Design review of an antibody Fv against TssD

The target is TssD from Spirosomataceae, a tube protein of the type VI secretion system. Its site combines strands bearing polar side chains, largely nonpolar loops and a helical stretch.

Target sequence: MAKAVLDIAGAKYDVLSYSIGYSRGVDSKGRPGGNVQGGELNMTIDAPFTTDLAVQMVNKGHIPIPTGTITISKSEEDGGKLKDIIFTDGFLTGYSESFSAFGGDNITLGITIHAQKIKNGEAEQVNDWPVDTYK

Starting Fv: VH: EVQLVESGGGLVQPGGSLRLSCAASEITISDYWMRWVRQAPGKGLEWVSDIFTNDYISYADSVKGRFSISRDNSKNTMYLQMSDLRAEDTAVYYCARGSGPEYYIFDVWGQGTTVTVSS VL: DIQMTQSPASLSASVGDRVTISCQASQDIGIFLNWYQHKPGRAPKLLIFDASTLHTGVPSRFSGSGSGTHFTLTISSLQPEDIATYYCLQSVRYPGTFGGGTKVEIK

A model of the two together, with the target as the first chain:
């Protein structure tokens, strides 16, 4: 069974689901063109009762997260690593928080990260952002 | 008790090389963001370099191309390989660990190792 | 880059005195300022993060306040073990920027 863990500078979160997609436009003749679009990292995570990511979103929104990793592996104790997704200069661009009294009182977070660089296994997307424009 | 211990400092001539070590106890350093900070004589603290849990590495502009940070997980030790040393690199060098999404929370530091660059 | 200016550069006070140290940022950093204590020959220690939150184990005589560009660290009753240099660090822009430090001595 596979498991995913988000690590932001040593803070670890269980990832309940994630998605990342890429696309490229086509011209009027159906030929691919332009730069790769997408690479937006969407996740649902199981969050402890903390405010750290909410603070990042609300109070530190223009500050990049220097790096983070989603590690997909076989079970925690038996498995080797299947894949990493590594981002650099990531911005938390979406945050939602859900609580349900049903099924164990869990708080789950929906988060969206858009990064200057993101590596999905061996595939690397680099956005040409002027770094000093988000100081 | 979690401890970080730096070693490898000494006297070196300009243009020379040294390797600093930061040995950790009671923690596994590969689980943490690790940092080098230095303090020149009579000056304040200055960031030098970081290595993150995913092996992403960053350097201060003043040391790029001359310093190399690394980690040996089997020895639970972080290193700073310094080359092309200059007088302005004279400092006490500290290692520190960061924790959590509060990227600038460095709650454990070493006691430092002294590097002196002079002819 | 965000520059941090501390004042005074040094001060002397008697045991029991109230001591106040200032830190000024070159631009608005919200509440994202940390304070460190550094004694010669010892490891630096985290005192306060996010302007006013005491780190675990820090004596209650330490307090921090401020937001935006101006911040203070206060020691309500100076003790002999508080002889140190105190540094602020902005935590808004990676990798952070230290202030120049304030050396505190006992008269």
């Amino acid at each position: 069974m596979a498991k995913a863990v988000l690590d932001i500078a040593g803070a670890k979160y269980d990832v309940l689901s994630y998605s990342i997609g890429y696309s490229r436009g086509v011209d009027s003749k159906g030929r691919p063109g332009g730069n790769v679009q997408g690479g937006e990292l969407n996740m649902t995570i199981d969050a402890p009762f903390t405010t750290d990511l909410a603070v990042q979103m609300v109070n530190k929104g223009h500050i990049p997260i220097p790096t983070g990793t989603i590690t997909i592996s076989k079970s925690e104790e038996d498995g080797g690593k299947l894949k990493d997704i590594i981002f650099t200069d990531g911005f938390l661009t979406g945050y939602s928080e859900s609580f349900s009294a049903f099924g164990g009182d869990n708080i789950t977070l929906g988060i969206t990260i858009h990064a200057q660089k993101i590596k999905n296994g061996e595939a690397e997307q680099v956005n040409d952002w002027p770094v000093d424009t988000y100081k | 008790e979690v401890q970080l211990v730096e070693s490898g400092g000494g006297l070196v001539q300009p243009g020379g090389s040294l390797r600093l070590s930061c040995a950790a106890s009671e923690i596994t350093i590969s689980d943490y963001w690790m940092r080098w900070v230095r303090q020149a004589p009579g000056k304040g603290l200055e960031w030098v370099s970081d290595i993150f849990t995913n092996d992403y590495i960053s350097y201060a502009d003043s040391v790029k191309g001359r310093f190399s940070i690394s980690r040996d997980n089997s020895k639970n030790t972080m290193y700073l390989q310094m080359s092309d040393l200059r007088a302005e690199d004279t400092a006490v060098y500290y290692c520190a660990r960061g924790s959590g999404p509060e990227y600038y929370i460095f709650d454990v530091w070493g006691q430092g190792t002294t590097v002196t660059v002079s002819s | 880059d965000i520059q941090m200016t501390q004042s005074p550069a040094s001060l002397s006070a008697s045991v029991g005195d109230r001591v106040t140290i200032s830190c000024q940022a070159s631009q608005d950093i919200g509440i994202f300022l940390n304070w460190y204590q550094h004694k010669p020959g010892r490891a630096p220690k985290l005192l306060i993060f996010d302007a006013s939150t005491l780190h675990t184990g820090v004596p209650s005589r330490f307090s921090g306040s401020g937001s935006g560009t101006h911040f203070t660290l206060t020691i309500s009753s100076l003790q002999p073990e508080d002889i140190a240099t105190y540094y602020c660090l902005q935590s808004v822009r990676y990798p952070g920027t230290f202030g120049g430090g304030t050396k505190v001595e006992i008269k």

Numbering is sequential along each chain. Binder residues are marked VH or VL, and unmarked residues belong to the target. Every structure and binding outcome here comes from computation rather than experiment.

At the start, VH Thr53 hydrogen bonds to Asp7, and VH Asn54 to Thr67 and Thr69, flanked by the rings of VH Phe52 and VH Tyr56. CDR-H3 lies against Ile8, Ala9, Ala11, Asp52 and Ile65. VL covers Val55, Asn59, Lys60, Ile63 and Pro66, and reaches Lys135.

The first candidate is VH G100V + VL F32W. The glycine, in CDR-H3, grazes Ala9 and Ala11, while the phenylalanine, in CDR-L1, rests against Val55, Asn59 and Lys60. Predicted binding is weaker, so the starting design stays. No reliable pose emerges to show how either larger side chain fits.

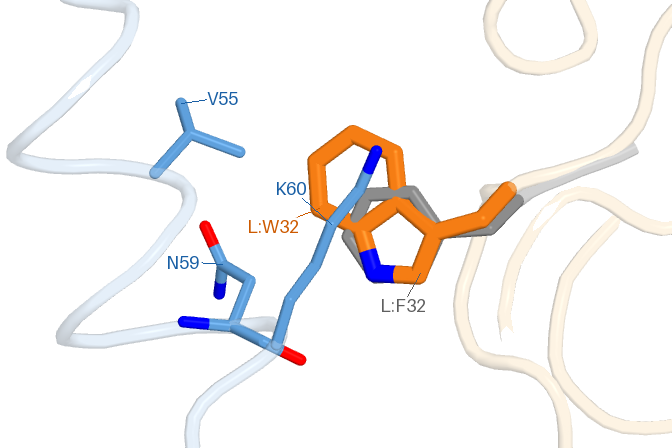
VL F32W is overlaid on the earlier pose near Val55, Asn59 and Lys60, with the old side chain gray, the new one orange and target residues blue. In every panel, a dashed line is a polar contact in that particular model; only those that persist from model to model count as bonds in the text.

VL Y94S replaces the CDR-L3 tyrosine that lies against Pro66. It ranks far worse than the starting design and cannot be placed with confidence. A small, polar serine probably leaves the proline ring without a nonpolar partner.

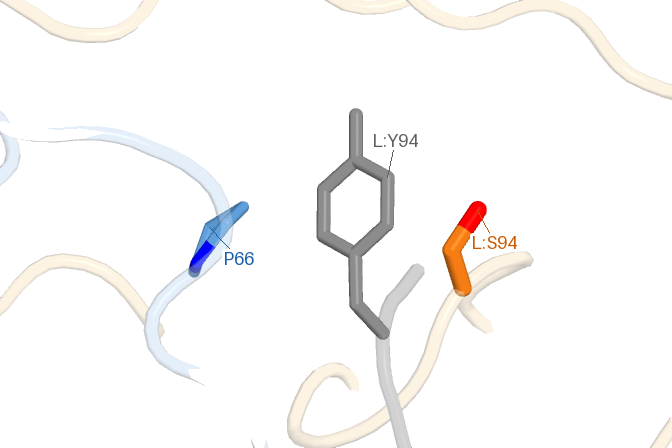
VL Y94S is overlaid on the earlier pose beside Pro66.

VH T53Y + VH Y56F changes CDR-H2, where the threonine bonds to Asp7 and the tyrosine covers Thr67 and Thr88. The pair is predicted to weaken binding greatly and is dropped. The pose is uncertain. Crowding or a lost bond at Asp7 is plausible, but the missing hydroxyl at VH position 56 could also matter.

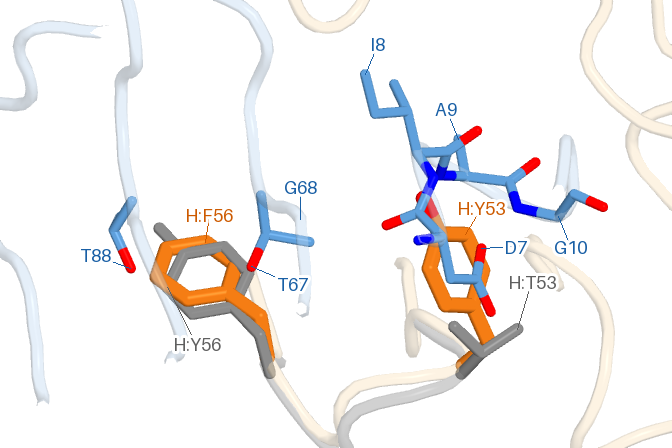
VH T53Y + VH Y56F is overlaid on the earlier pose near Asp7, Ala9, Thr67 and Thr88.

VL Y94L puts leucine in place of the tyrosine on Pro66. Predicted binding is much stronger, and this becomes the best design so far. Leucine keeps the Pro66 contact, while VH Pro101 loosens from Ala11 and Asp52, and VH Tyr103 leaves Ile65. The contacts alone do not explain the gain, though a compact aliphatic group may fit the proline better than a long phenol.

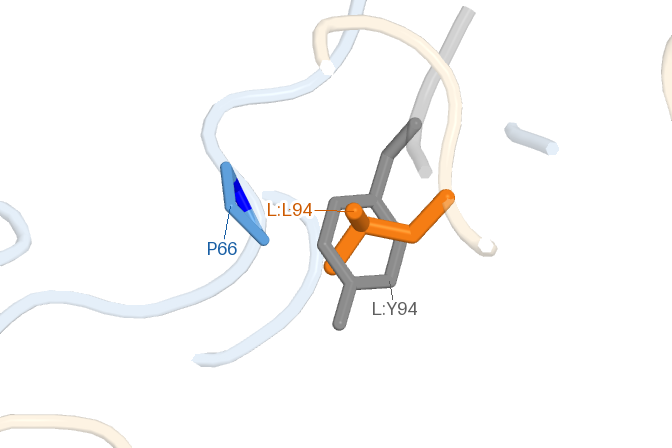
VL Y94L is shown beside Pro66.

VH P101N alters a CDR-H3 proline that now only brushes Ala11 and Asp52. This candidate ranks far worse than the best design so far. Asparagine retains just a faint contact with Ala11. With so little contact at stake, the likelier cost is the loss of proline's restraint on the loop backbone.

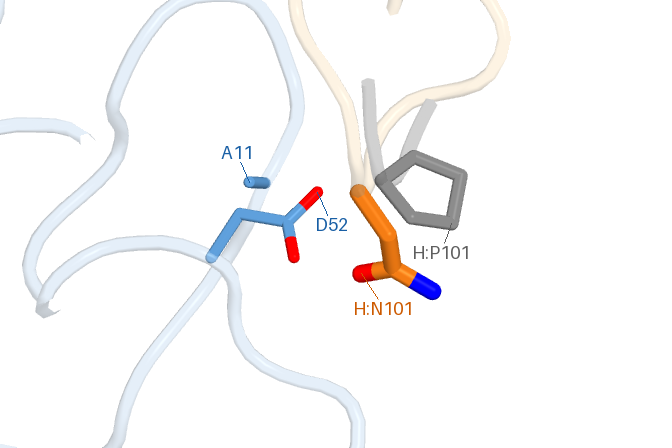
VH P101N is shown with Ala11 and Asp52.

In VH Y103L + VL V92F, the outgoing tyrosine spans Ile8, Ala9 and Pro66, and the valine sits against Ile63. The candidate is predicted to bind more weakly and is set aside. Phenylalanine still meets Ile63, and VH Asn54 gains packing against Thr67, but leucine merely skims Asp52. Losing the broad aromatic contact is the likely cause, although neither substitution is tested alone.

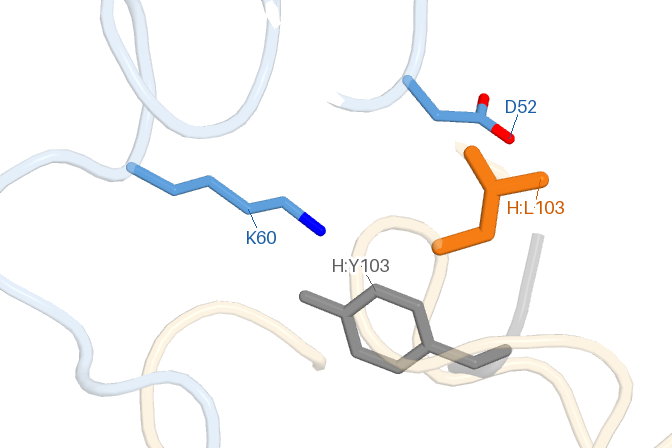
VH Y103L is shown near Asp52 and Lys60, with the old binder overlaid on the new pose.

VH G100V + VL F32W is next applied to the design carrying VL Leu94. Here the glycine forms a backbone hydrogen bond with Ala11, and the phenylalanine contacts Val55, Lys60 and Ile63. The pair is predicted to strengthen binding, and both substitutions are carried forward. Valine trades the hydrogen bond for packing against Gly10 and Ala11, tryptophan keeps the same partners, and VH Pro101 settles back onto Asp52. Added nonpolar surface may help, but neither substitution can take the credit alone. Since the same pair ranks worse with VL Tyr94, its value evidently depends on the surrounding design.

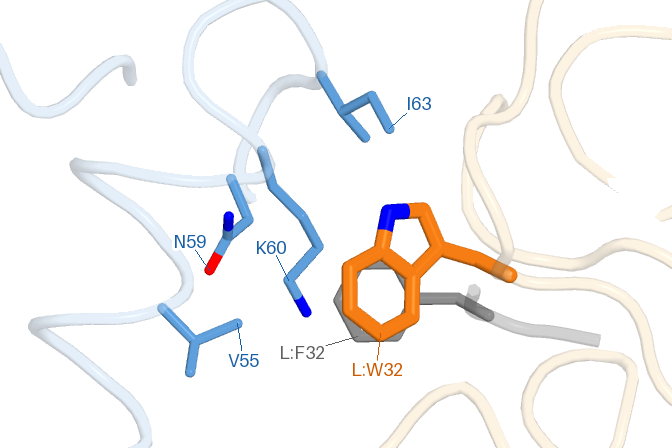
VL F32W is shown with Val55, Asn59, Lys60 and Ile63.

VL L94V shortens the leucine resting on Pro66. Predicted binding is much weaker, so leucine stays. Valine still contacts Pro66, leaving no lost partner to explain the drop. Its shorter reach and branching next to the backbone may give a poorer fit.

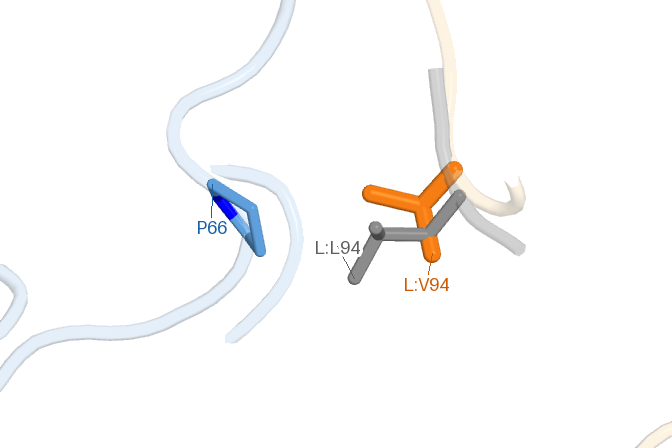
VL L94V is shown beside Pro66.

VH P101V replaces the proline now lying against Asp52. It ranks far worse and yields no dependable pose. With both a polar and a nonpolar replacement faring badly, the proline's effect on loop shape looks more important than its hydrophobicity.

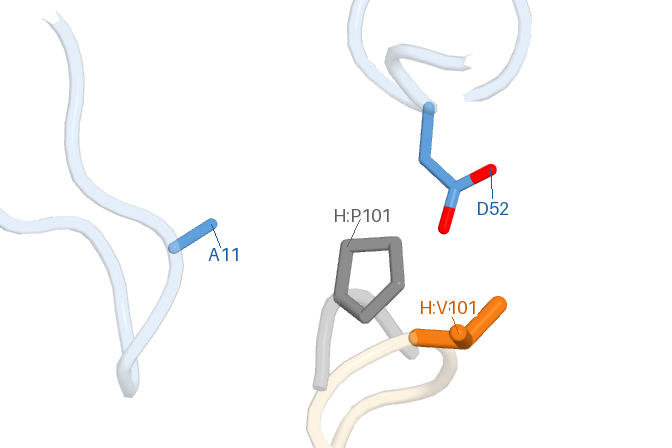
VH P101V is shown with Ala11 and Asp52.

VH W33Y + VH N54P exchanges a CDR-H1 tryptophan that grazes Ala9 and the asparagine bonded to Thr67 and Thr69. This candidate is predicted to bind far more weakly and is not kept. Its placement is unresolved. Proline cannot make asparagine's side-chain hydrogen bonds and may distort CDR-H2, though the tryptophan could also be supporting nearby loops.

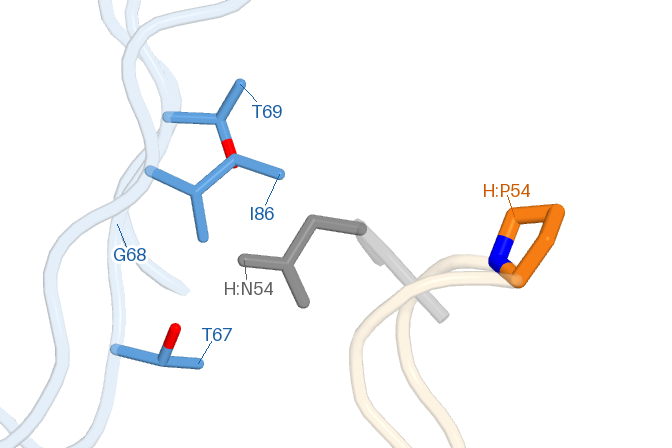
VH N54P is overlaid on the earlier pose near Thr67, Gly68, Thr69 and Ile86.

VH V100I + VH Y103V changes the valine on Gly10 and Ala11 together with the tyrosine on Ile8, Ala9 and Pro66. The result ranks far worse. Isoleucine holds only Gly10, the new valine reaches only Ala9, and VH Pro101 loses its packing against Asp52. As with leucine at VH position 103, a smaller side chain seems unable to bridge the target's loops, but the isoleucine may share the blame.

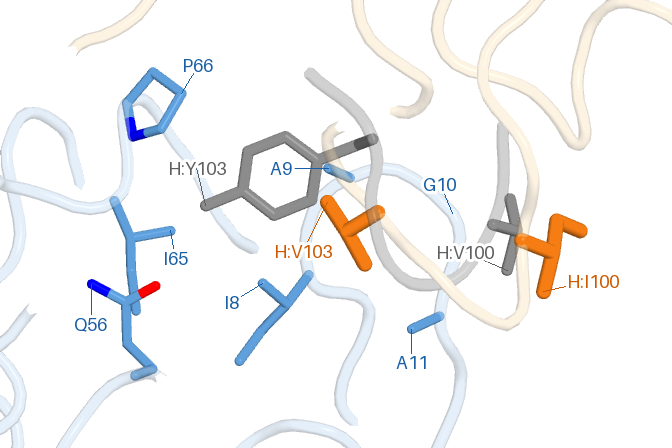
VH V100I + VH Y103V is shown with Ile8, Ala9, Gly10, Ala11 and Pro66.

VH E102M replaces a CDR-H3 glutamate that has no persistent target contact. The candidate is predicted to bind more tightly and becomes the best design so far. Methionine finds no lasting partner either, and a salt bridge from VH Asp31 to Lys12 disappears, so direct contacts do not account for the gain. The glutamate lies near Asp52 in the starting model, which suggests relief of charge repulsion.

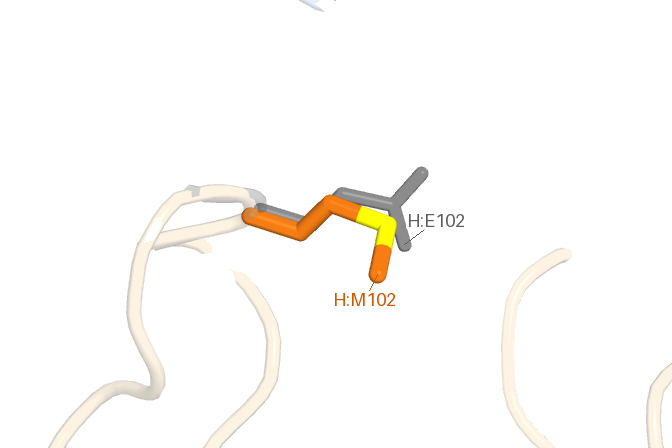
VH E102M is shown with no target residue close enough to draw.

VH Y104E puts an acid where a CDR-H3 tyrosine lightly touches Lys60. Predicted binding is far weaker, and the tyrosine stays. Glutamate forms no stable contact, even with the lysine, and VH Tyr103 comes away from Pro66. The ring may help position its neighbor, and negative charge may be unwelcome in this loop.

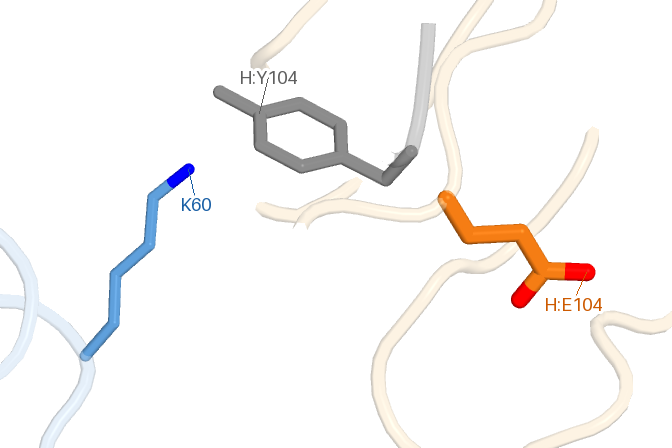
VH Y104E is shown beside Lys60.

VH N54T changes only the asparagine that hydrogen bonds to Thr67 and Thr69. It is predicted to weaken binding sharply. Threonine makes only glancing contact with those residues, the pose shifts, and VH Tyr103 loses Ile8. Polarity alone appears insufficient, probably because the bonds need the reach and geometry of the amide.

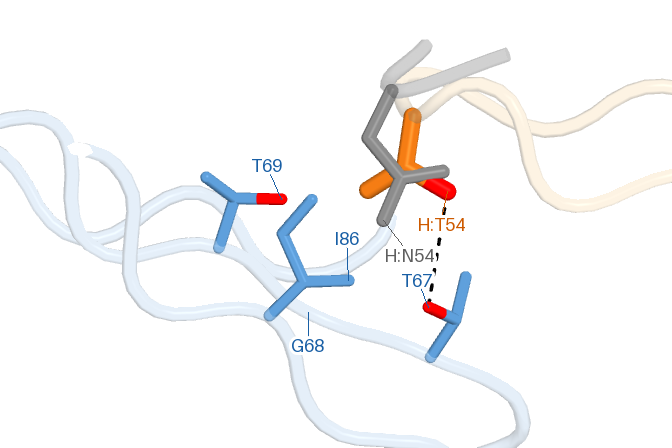
VH N54T is shown with Thr67, Gly68, Thr69 and Ile86.

VH V100P replaces the valine lying against Gly10 and Ala11. It ranks worse, so valine is retained. Proline only brushes Gly10, although VL Arg93 picks up contact with Ile63. The ring probably covers this target loop less well and may overconstrain the backbone next to VH Pro101.

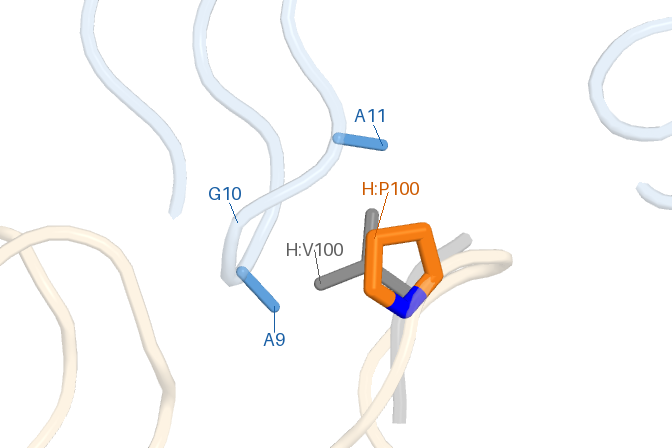
VH V100P is shown with Ala9, Gly10 and Ala11.

The best design overall carries VH G100V + VH E102M + VL F32W + VL Y94L. It ranks far better than the start, and its interface is predicted with confidence.

Final Fv: VH: EVQLVESGGGLVQPGGSLRLSCAASEITISDYWMRWVRQAPGKGLEWVSDIFTNDYISYADSVKGRFSISRDNSKNTMYLQMSDLRAEDTAVYYCARGSVPMYYIFDVWGQGTTVTVSS VL: DIQMTQSPASLSASVGDRVTISCQASQDIGIWLNWYQHKPGRAPKLLIFDASTLHTGVPSRFSGSGSGTHFTLTISSLQPEDIATYYCLQSVRLPGTFGGGTKVEIK

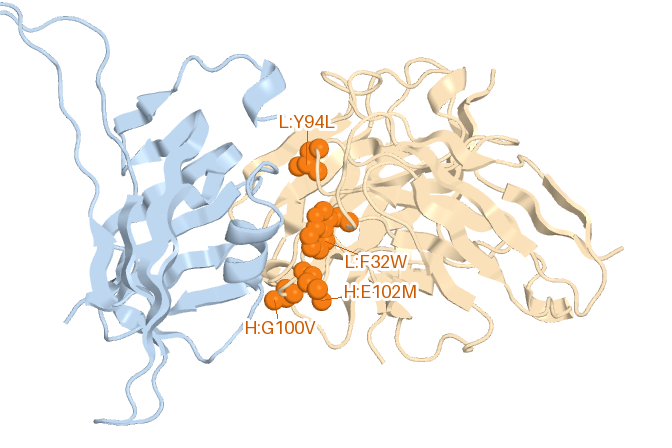
The final complex is shown with the target pale blue, the binder pale orange and the side chains that differ from the start as orange spheres.

On the target's strands, the predictions favor short polar side chains framed by aromatic rings. VH Thr53 bonds to Asp7 and VH Asn54 to Thr67 and Thr69, while VH Phe52 covers Pro66 and Thr67, and VH Tyr56 covers Thr67 and Thr88. The asparagine has the clearest support, since it is the only one of these changed alone.

On the loops and helix, they favor closely fitted nonpolar surface. That means leucine at VL position 94 against Pro66, VL Val92 against Ile63, and a large ring such as VH Tyr103 across Ile8, Ala9 and Pro66. VH Val100 on Gly10 and Ala11 and VL Trp32 on Val55 and Lys60 are favored as a pair once VL Leu94 is present. Within CDR-H3, the preferred design keeps VH Pro101 and VH Tyr104 and has neutral methionine at VH position 102.

The predictions disfavor glutamate at VH positions 102 and 104, serine or valine at VL position 94, proline at VH position 100, and the tested replacements of VH Asn54 and VH Pro101. Shrinking VH Tyr103 also looks costly, though that evidence comes only from paired substitutions.